# Antibody Fv replacements against UPF0751 protein DSY4013

A loop lysine, flanked by another lysine and a histidine, marked the binding site on UPF0751 protein DSY4013 from Desulfitobacterium hafniense. The starting antibody Fv met this basic surface with loops rich in aspartate. Nothing was tested at the bench: all structures and binding effects were computed.

Target sequence: MRIAIVGGQNHNQETYGKLLGKTGRVEIHFYDGIPKKHNKRNLEKLIKDVDLVIVILGACSHASMWDTKKAAKKCHKEVLFSRGIGISSIVKQIAGKLAYTA

Starting Fv: VH: QVQLVESGGGVVRPGRSLRLSCAASGFTFSDDDVNWVRQAPGKGLEWVAYIDDDGDNKYYRDSVKGRFTISRDDSKNTLYLQMNSLRTEDTAVYYCARDRKFDDDDSDDPDDRYVWGLGTTVTVSS VL: DIVMTQSPLSLSVTPGEPASISCRSSQSLLDSNGKYPLDWYLQKPGHSPQLLIYLASFRDSGVPDRFSGSGSGTEYTLKISRVEAEDVGVYYCMQEYRATETFGQGTKLEIK

Computed backbone of the complex, before any changes:
């Protein structure tokens, strides 16, 4: 399962990999929540190739959250919103999603 | 042919307003992000403002925030820059520029090319 | 703001010889998608600017193969393998990493 995390920091990728990679079924892709030009198009390119999108509300600007929602809708991808910014909270949401879809 | 043509430049005193227009032809204007970029006499390029394809995202350089407003009218294929409270440091040639719609590394489609207008001159002087 | 610093600011080249222009950013331009949003523009005398290179290393459509871009992090280079008379003008780097985009100061290329 390929997952995009929007509003996360790339240096956390190894930690997510350890916490979720025990199954060998999860690939995590990070995208920052910084407002910038071409954000929608960059997000569309990323989201097109993932199975699930997670938006970290506390680490994502309003503009980037909006661009993520529009890109995910265009690509027909599910979006989950995380209220917690901690890795364990996000891992719990991912693990719950994996158990539900299995 | 893909073309952008600016108009509305002129000579004005500080504190006055101007509205620049950029007429687009030869491509689907509503699909593209668009910029205003300026160049003061004898100086380098300076980005001014950006608007995305549906107008949801607008960004401005700090020195023009609150004074300049970018807008688009897709039914007229036209980009606008409303410039209020003009200052002498706003004196420049103003270009509109089509942003690259997709960062497609393999694209050689002519419609994916950046296109710049010819520029319109704004002079702000006492 | 991200400051973009070009060097040299002026370059005089014999036709057929290579040229190299450097661009340094005040912070890394590595985007979360693994790309470097750094563009190169050429403004020929009396003309509007034209895009040469985007994402540090990709040529825009119609740009000759003698132009190449490279770099990562804070250091970027535009190379011209054999300078031709039509390459005269001012070259600019620009970062698209932040919404508040910035250009380098420009490098004027002249023919000896």
């Amino acid at each position: 399962m390929r997952i995009a995390i929007v509003g996360g920091q790339n240096h956390n990728q190894e930690t997510y990999g350890k916490l979720l990679g025990k199954t060998g079924r999860v690939e995590i892709h990070f995208y920052d929540g910084i407002p910038k030009k071409h954000n929608k198009r960059n997000l569309e390119k990323l989201i097109k190739d993932v199975d699930l999108v997670i938006v970290i509300l506390g680490a994502c600007s309003h503009a980037s959250m909006w661009d993520t929602k529009k890109a995910a809708k265009k690509c027909h991808k599910e979006v989950l919103f995380s209220r917690g910014i901690g890795i364990s909270s996000i891992v719990k949401q991912i693990a719950g999603k994996l158990a539900y879809t299995a | 042919q893909v073309q952008l043509v600016e108009s509305g430049g002129g000579v004005v005193r500080p504190g006055r307003s101007l509205r620049l227009s950029c007429a687009a032809s030869g491509f689907t204007f509503s699909d593209d992000d668009v910029n205003w970029v300026r160049q003061a006499p004898g100086k380098g390029l300076e980005w001014v403002a950006y608007i995305d394809d549906d107008g949801d995202n607008k960004y401005y350089r700090d020195s023009v925030k609150g004074r300049f407003t970018i807008s688009r009218d897709d039914s007229k294929n036209t980009l606008y820059l409303q410039m209020n409270s003009l200052r002498t440091e706003d004196t420049a040639v103003y270009y509109c520029a089509r942003d690259r719609k997709f960062d497609d590394d393999d694209s050689d489609d002519p419609d994916d090319r950046y296109v710049w207008g010819l520029g319109t001159t704004v002079t702000v002087s006492s | 703001d991200i400051v973009m610093t070009q060097s040299p600011l002026s370059l005089s080249v014999t036709p057929g010889e290579p040229a190299s222009i450097s661009c340094r950013s005040s912070q890394s331009l590595l985007d979360s998608n693994g790309k470097y949003p750094l563009d190169w523009y050429l403004q020929k005398p009396g003309h509007s600017p034209q895009l040469l290179i985007y994402l540090a290393s990709f040529r825009d459509s119609g740009v000759p193969d003698r132009f190449s871009g490279s770099g990562s992090g804070t250091e970027y280079t535009l190379k011209i393998s054999r300078v031709e008379a039509e390459d005269v003008g001012v070259y600019y780097c620009m970062q698209e990493y932040r919404a508040t985009e910035t250009f380098g100061q420009g490098t004027k290329l002249e023919i000896k």

HC and LC denote the binder's heavy and light chains, each numbered sequentially. Every trial was compared with the reference, the best design up to that point.

## Trial 1: LC N33D

LC N33, in CDR-L1, rested against target Y31. The change to aspartate seemed to do nothing for predicted binding and was dropped. No reliable pose was available to explain this.

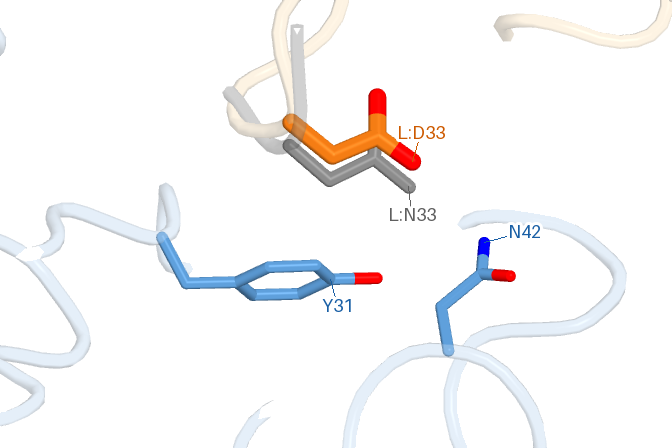
LC N33D near target Y31 and N42, with the old side chain gray, the new one orange and target residues blue. The close-ups each come from a single predicted structure, whose polar contacts are dashed; a bond that most other predictions lack is treated as absent in the text.

## Trial 2: LC Y97L

LC Y97, in CDR-L3, grazed target K36. With leucine there, the binder was predicted to match the reference, which stood. The pose was uncertain, but so marginal a contact may have left little to lose.

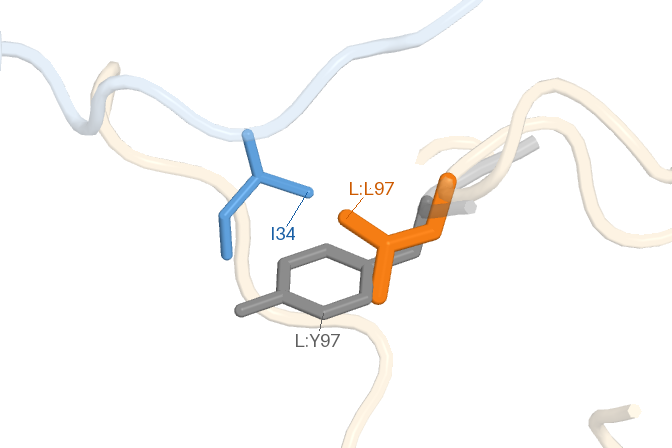
LC Y97L near target I34.

## Trial 3: HC D56E

HC D56, in CDR-H2, formed a salt bridge with target K70. Glutamate was judged likely to hurt modelled binding and was set aside. Its contacts were unresolved; since the charge was conserved, the extra length may have fitted poorly.

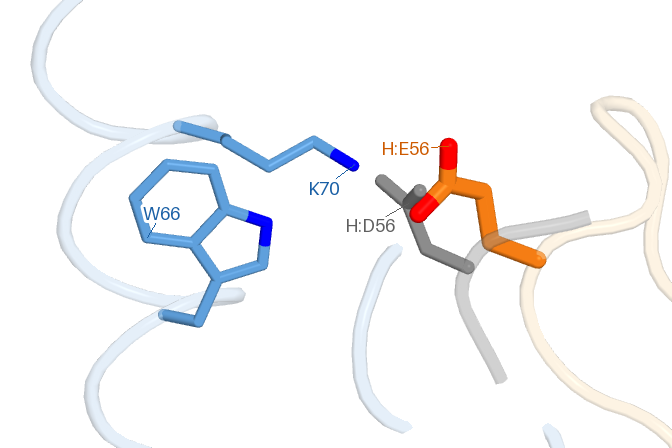
HC D56E beside target W66 and K70.

## Trial 4: LC S32I

LC S32, in CDR-L1, touched target Y31 and D32, hydrogen-bonding to the latter's backbone and side chain. As for isoleucine, it probably weakened predicted binding, and serine stayed. No dependable pose emerged, but a bulkier side chain without a hydroxyl would presumably forfeit those bonds.

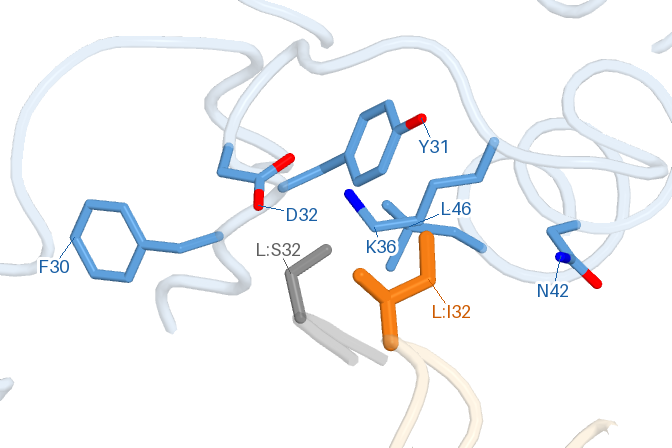
LC S32I among target residues including Y31, D32 and K36.

## Trial 5: HC Y50S

HC Y50, in CDR-H2, lay against target K37. Computed affinity was probably down with serine, so tyrosine remained. The new geometry was uncertain, though the ring may have supported the lysine's hydrocarbon stem in a way serine could not.

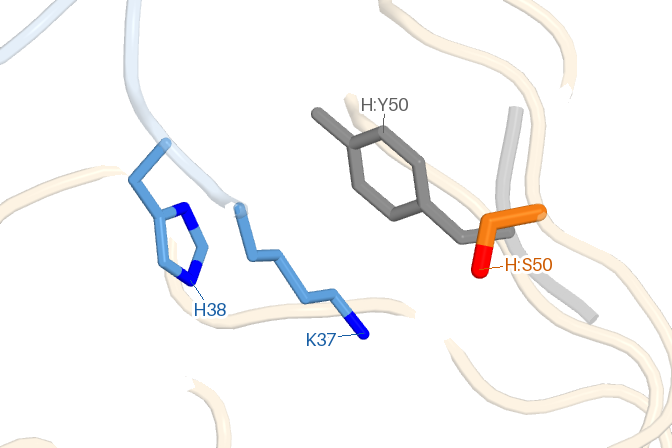
HC Y50S beside target K37 and H38.

## Trial 6: HC D52S and HC K101S

HC D52, in CDR-H2, paired with target K40, while HC K101, in CDR-H3, pressed against the like-charged target R41. Changing both to serine appeared to hurt predicted binding, and neither replacement was kept. No trustworthy pose resulted. Lost attraction or packing may have outweighed any relief of repulsion, but the two effects could not be separated.

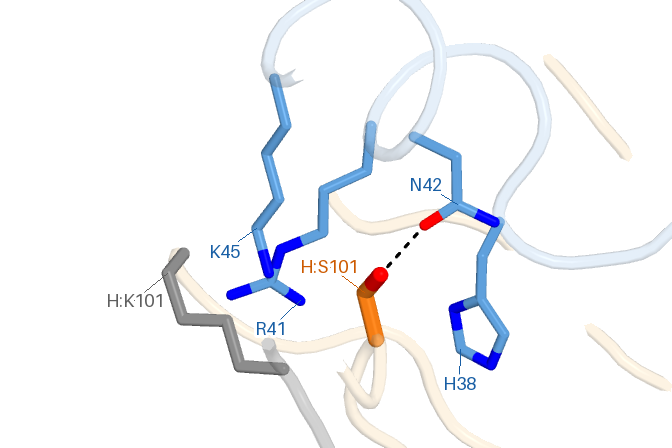
HC K101S near target H38, R41, N42 and K45, with the old binder superposed on the new pose.

## Trial 7: HC D32S

HC D32, in CDR-H1, only brushed target R41. After replacement by serine, expected affinity was level with the reference, which was retained. Serine made no lasting target contact, and bonds shifted elsewhere, suggesting that this aspartate contributed little.

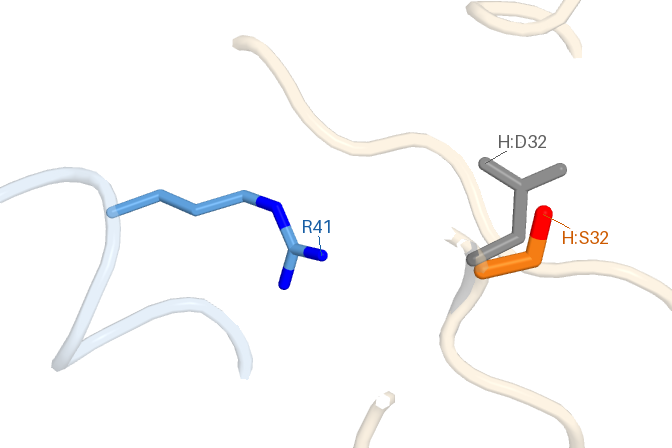
HC D32S near target R41.

## Trial 8: HC D33S and HC K101Q

Target R41 formed a salt bridge with HC D33 of CDR-H1 and lay against HC K101. The paired replacements seemed not to matter for modelled binding and were dropped. The serine had no stable contact, while the glutamine touched target H38 and bonded through its backbone to target R41. Removing an attraction and a repulsion together may have balanced out.

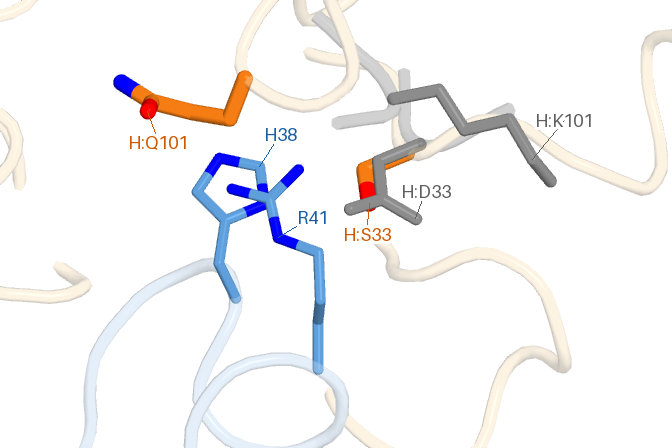
HC K101Q and HC D33S near target H38 and R41, with the old binder overlaid on the new pose.

## Trial 9: HC D99Q

HC D99, in CDR-H3, made a salt bridge with target K37 and both touched and hydrogen-bonded to target H38. Glutamine, for its part, was predicted to weaken binding and was rejected. It could not be placed reliably, but losing the negative charge beside the lysine was a plausible cause.

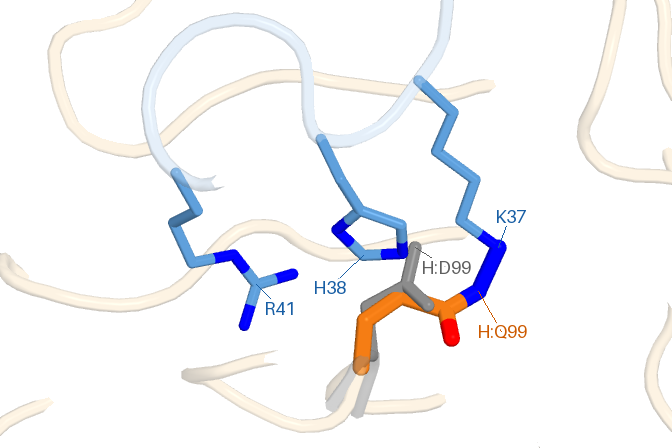
HC D99Q with target K37, H38 and R41.

## Trial 10: LC E96D

LC E96, in CDR-L3, hydrogen-bonded to target H38. Computed affinity went up with aspartate, and this variant became the reference. LC D96 lay against target K37 and formed a salt bridge with it, while HC D104 gained one with target K45. The shorter side chain apparently positioned the same charge better for the lysine.

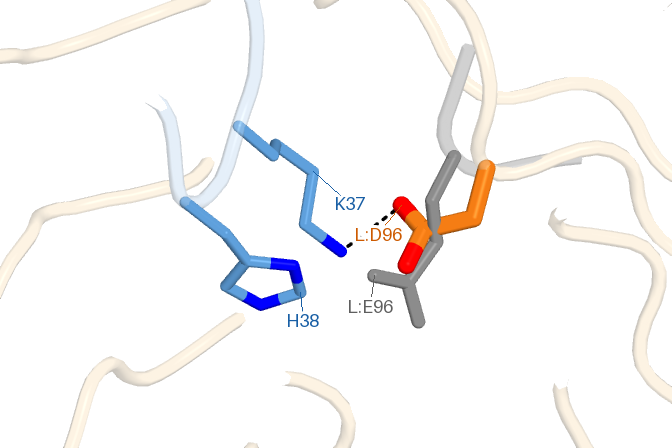
LC E96D beside target K37 and H38.

## Trial 11: LC P37Y

LC P37, in CDR-L1, had no persistent target contact. The change to tyrosine appeared to help predicted binding and was carried forward with LC E96D. Tyrosine packed against target H38 and hydrogen-bonded to target N42, probably spanning a gap that proline left open. Among other shifts, HC D103 gained a salt bridge with target K45.

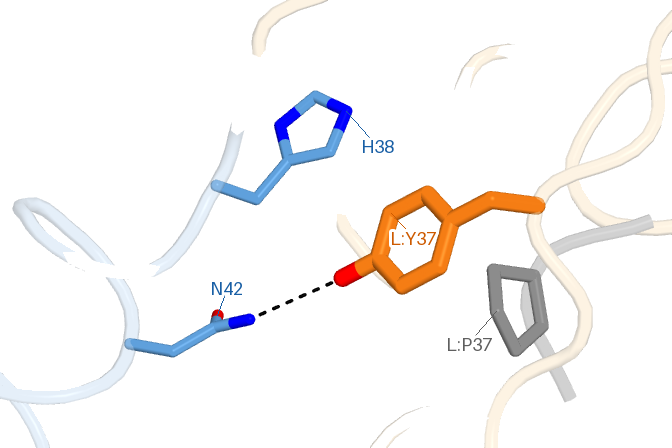
LC P37Y beside target H38 and N42.

## Trial 12: HC F102Y and LC N33D

HC F102, in CDR-H3, lacked a stable contact, and LC N33 now skimmed target N42. After both replacements, predicted affinity was on a par with the reference, which stood. The tyrosine touched target H38 and R41; the aspartate paired with that arginine and hydrogen-bonded to target N42. Salt bridges lost at HC D33, HC D53 and HC D103 may have offset these gains.

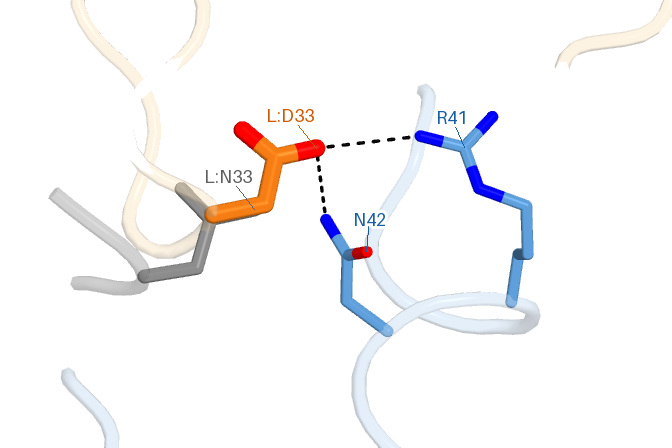
LC N33D beside target R41 and N42.

## Trial 13: HC D103L

HC D103, in CDR-H3, held a salt bridge with target K45. Leucine was assessed as harmful to modelled binding and was discarded. It rested on target H38 instead, and this nonpolar contact apparently failed to compensate for the lost charge.

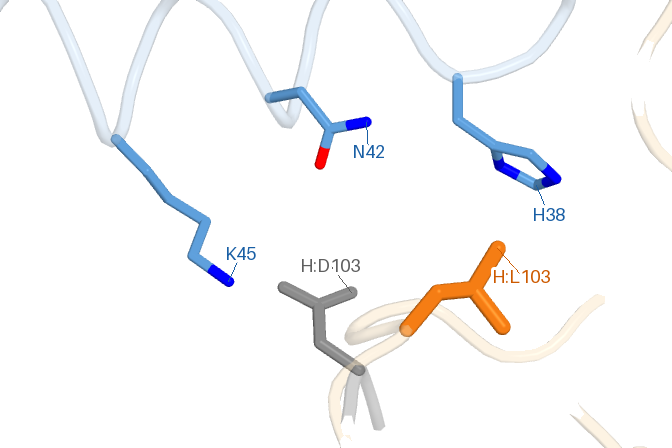
HC D103L with target H38, N42 and K45.

## Trial 14: HC D52S

HC D52, still paired with target K40, was here replaced alone. Serine left predicted binding about the same and was not adopted. The salt bridge vanished, but neighbouring CDR-H2 aspartates may have sufficed. This hinted that HC K101S contributed to the loss in trial 6, although the reference had since changed.

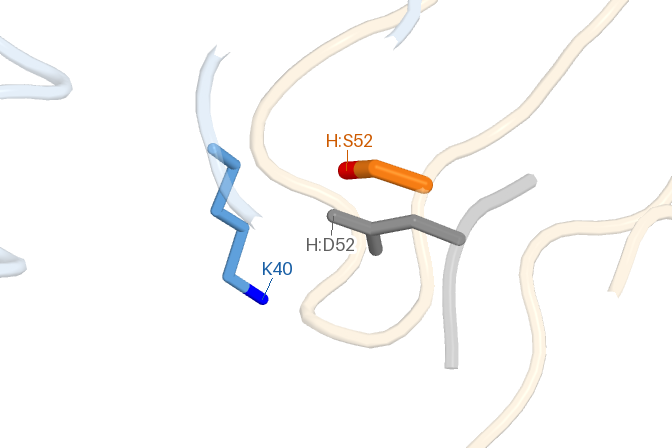
HC D52S near target K40.

## Trial 15: HC V34M

HC V34, in CDR-H1, made no sustained target contact. Computed affinity was down with methionine, so valine stayed. Methionine did not engage the target either, but HC D33 and HC D53 lost their salt bridges with target R41 as other contacts formed. The longer side chain may have displaced the surrounding loops.

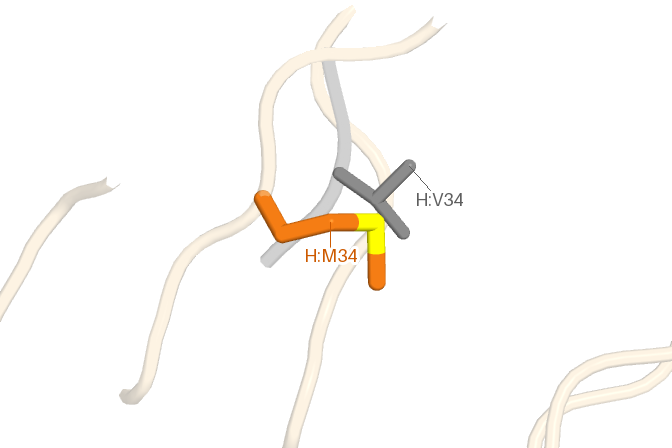
HC V34M, with no target residue close enough to be drawn.

## Trial 16: LC Y37H

LC Y37 lay against target H38 and hydrogen-bonded to target N42. The change to histidine appeared to hurt predicted binding severely, and tyrosine was retained. Histidine kept neither contact, and the salt bridge from HC D103 to target K45 also disappeared. The smaller ring, like proline, probably lacked the necessary reach.

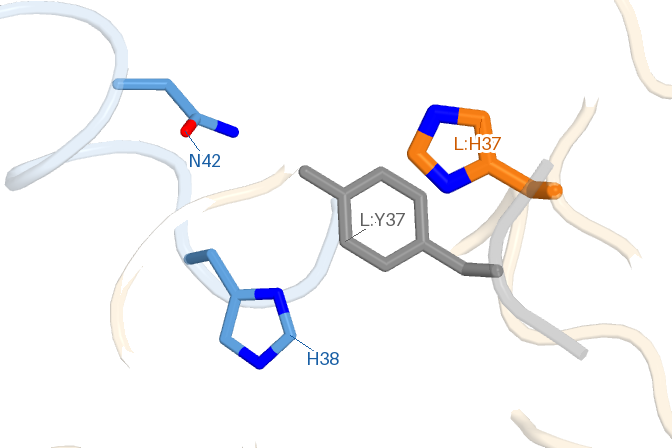
LC Y37H near target H38 and N42.

## Trial 17: HC N57H and LC R98Y

HC N57, in CDR-H2, lightly touched target K40, and LC R98, in CDR-L3, grazed target I34, P35 and K37. After both replacements, the binder was predicted to gain affinity and became the reference. The histidine hydrogen-bonded to target D67, and the tyrosine settled against target K36. Either contact, or removal of a positive charge near the basic loop, could have helped; neither replacement was tried alone.

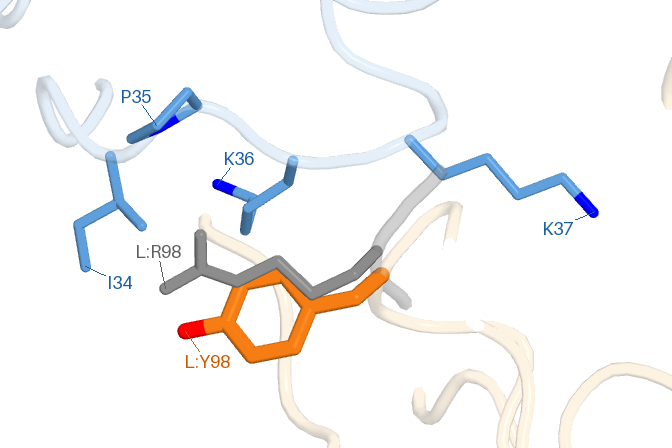
LC R98Y with target I34, P35, K36 and K37.

## Trial 18: HC F102Y

HC F102 still had no lasting hold on the target. Tyrosine alone seemed immaterial to modelled binding and was not kept. It touched target H38, R41 and K45, with hydrogen bonds to the last two. These added contacts did not explain the unchanged outcome.

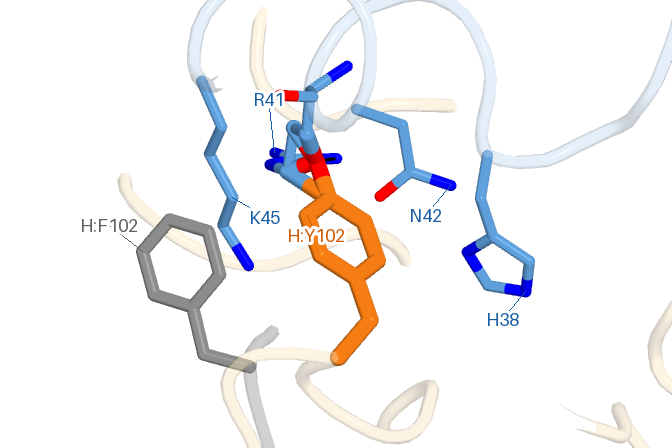
HC F102Y among target H38, R41, N42 and K45.

## Trial 19: HC R100W

HC R100, in CDR-H3, made no consistent target contact. Tryptophan did not appreciably change predicted binding, and the reference stood. It too formed no stable contact, suggesting that this side chain had little direct role.

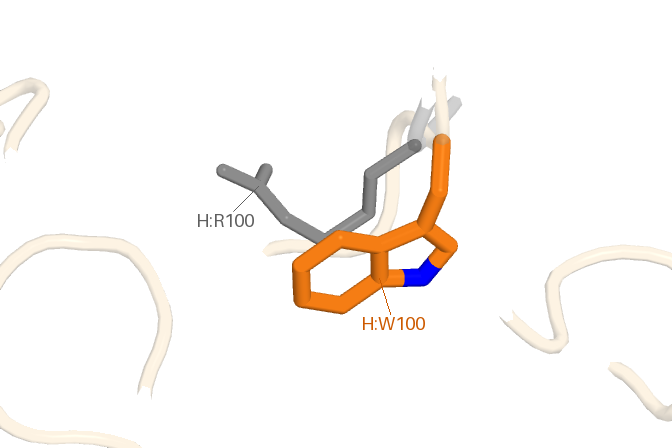
HC R100W, with no target residue near enough to be shown.

## The final design and what the target favored

The best design came from trial 17 and carried HC N57H, LC P37Y, LC E96D and LC R98Y. It was predicted to bind far better than the start, with moderate confidence in the modelled interface.

Final Fv: VH: QVQLVESGGGVVRPGRSLRLSCAASGFTFSDDDVNWVRQAPGKGLEWVAYIDDDGDHKYYRDSVKGRFTISRDDSKNTLYLQMNSLRTEDTAVYYCARDRKFDDDDSDDPDDRYVWGLGTTVTVSS VL: DIVMTQSPLSLSVTPGEPASISCRSSQSLLDSNGKYYLDWYLQKPGHSPQLLIYLASFRDSGVPDRFSGSGSGTEYTLKISRVEAEDVGVYYCMQDYYATETFGQGTKLEIK

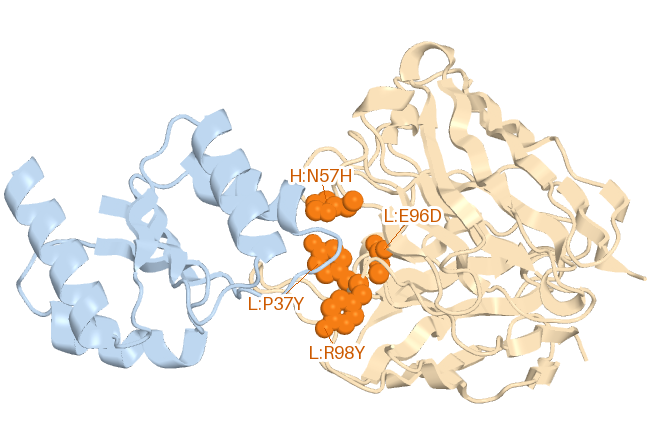
The whole final complex, with the target pale blue, the binder pale orange and side chains that differ from the start as orange spheres.

The predictions favored acidic side chains of suitable length facing the target's lysines. Target K37 was central, held by HC D99, LC D96 and LC E101 and flanked by the ring of HC Y50. Aspartate was preferred to glutamate at LC 96, and probably at HC 56 opposite target K70. CDR-H2 aspartates met target K40, with HC D52 individually dispensable.

Around these charges, the predictions favored tyrosine at LC 37 to reach target H38 and N42, and probably a small hydrogen-bonding residue at LC 32. HC H57 and LC Y98, facing target D67 and K36 respectively, were supported only as a pair. The models argued against a neutral amide at HC 99, leucine at HC 103, methionine at HC 34 and, most strongly, exchanging the tyrosine at LC 37 for the shorter histidine.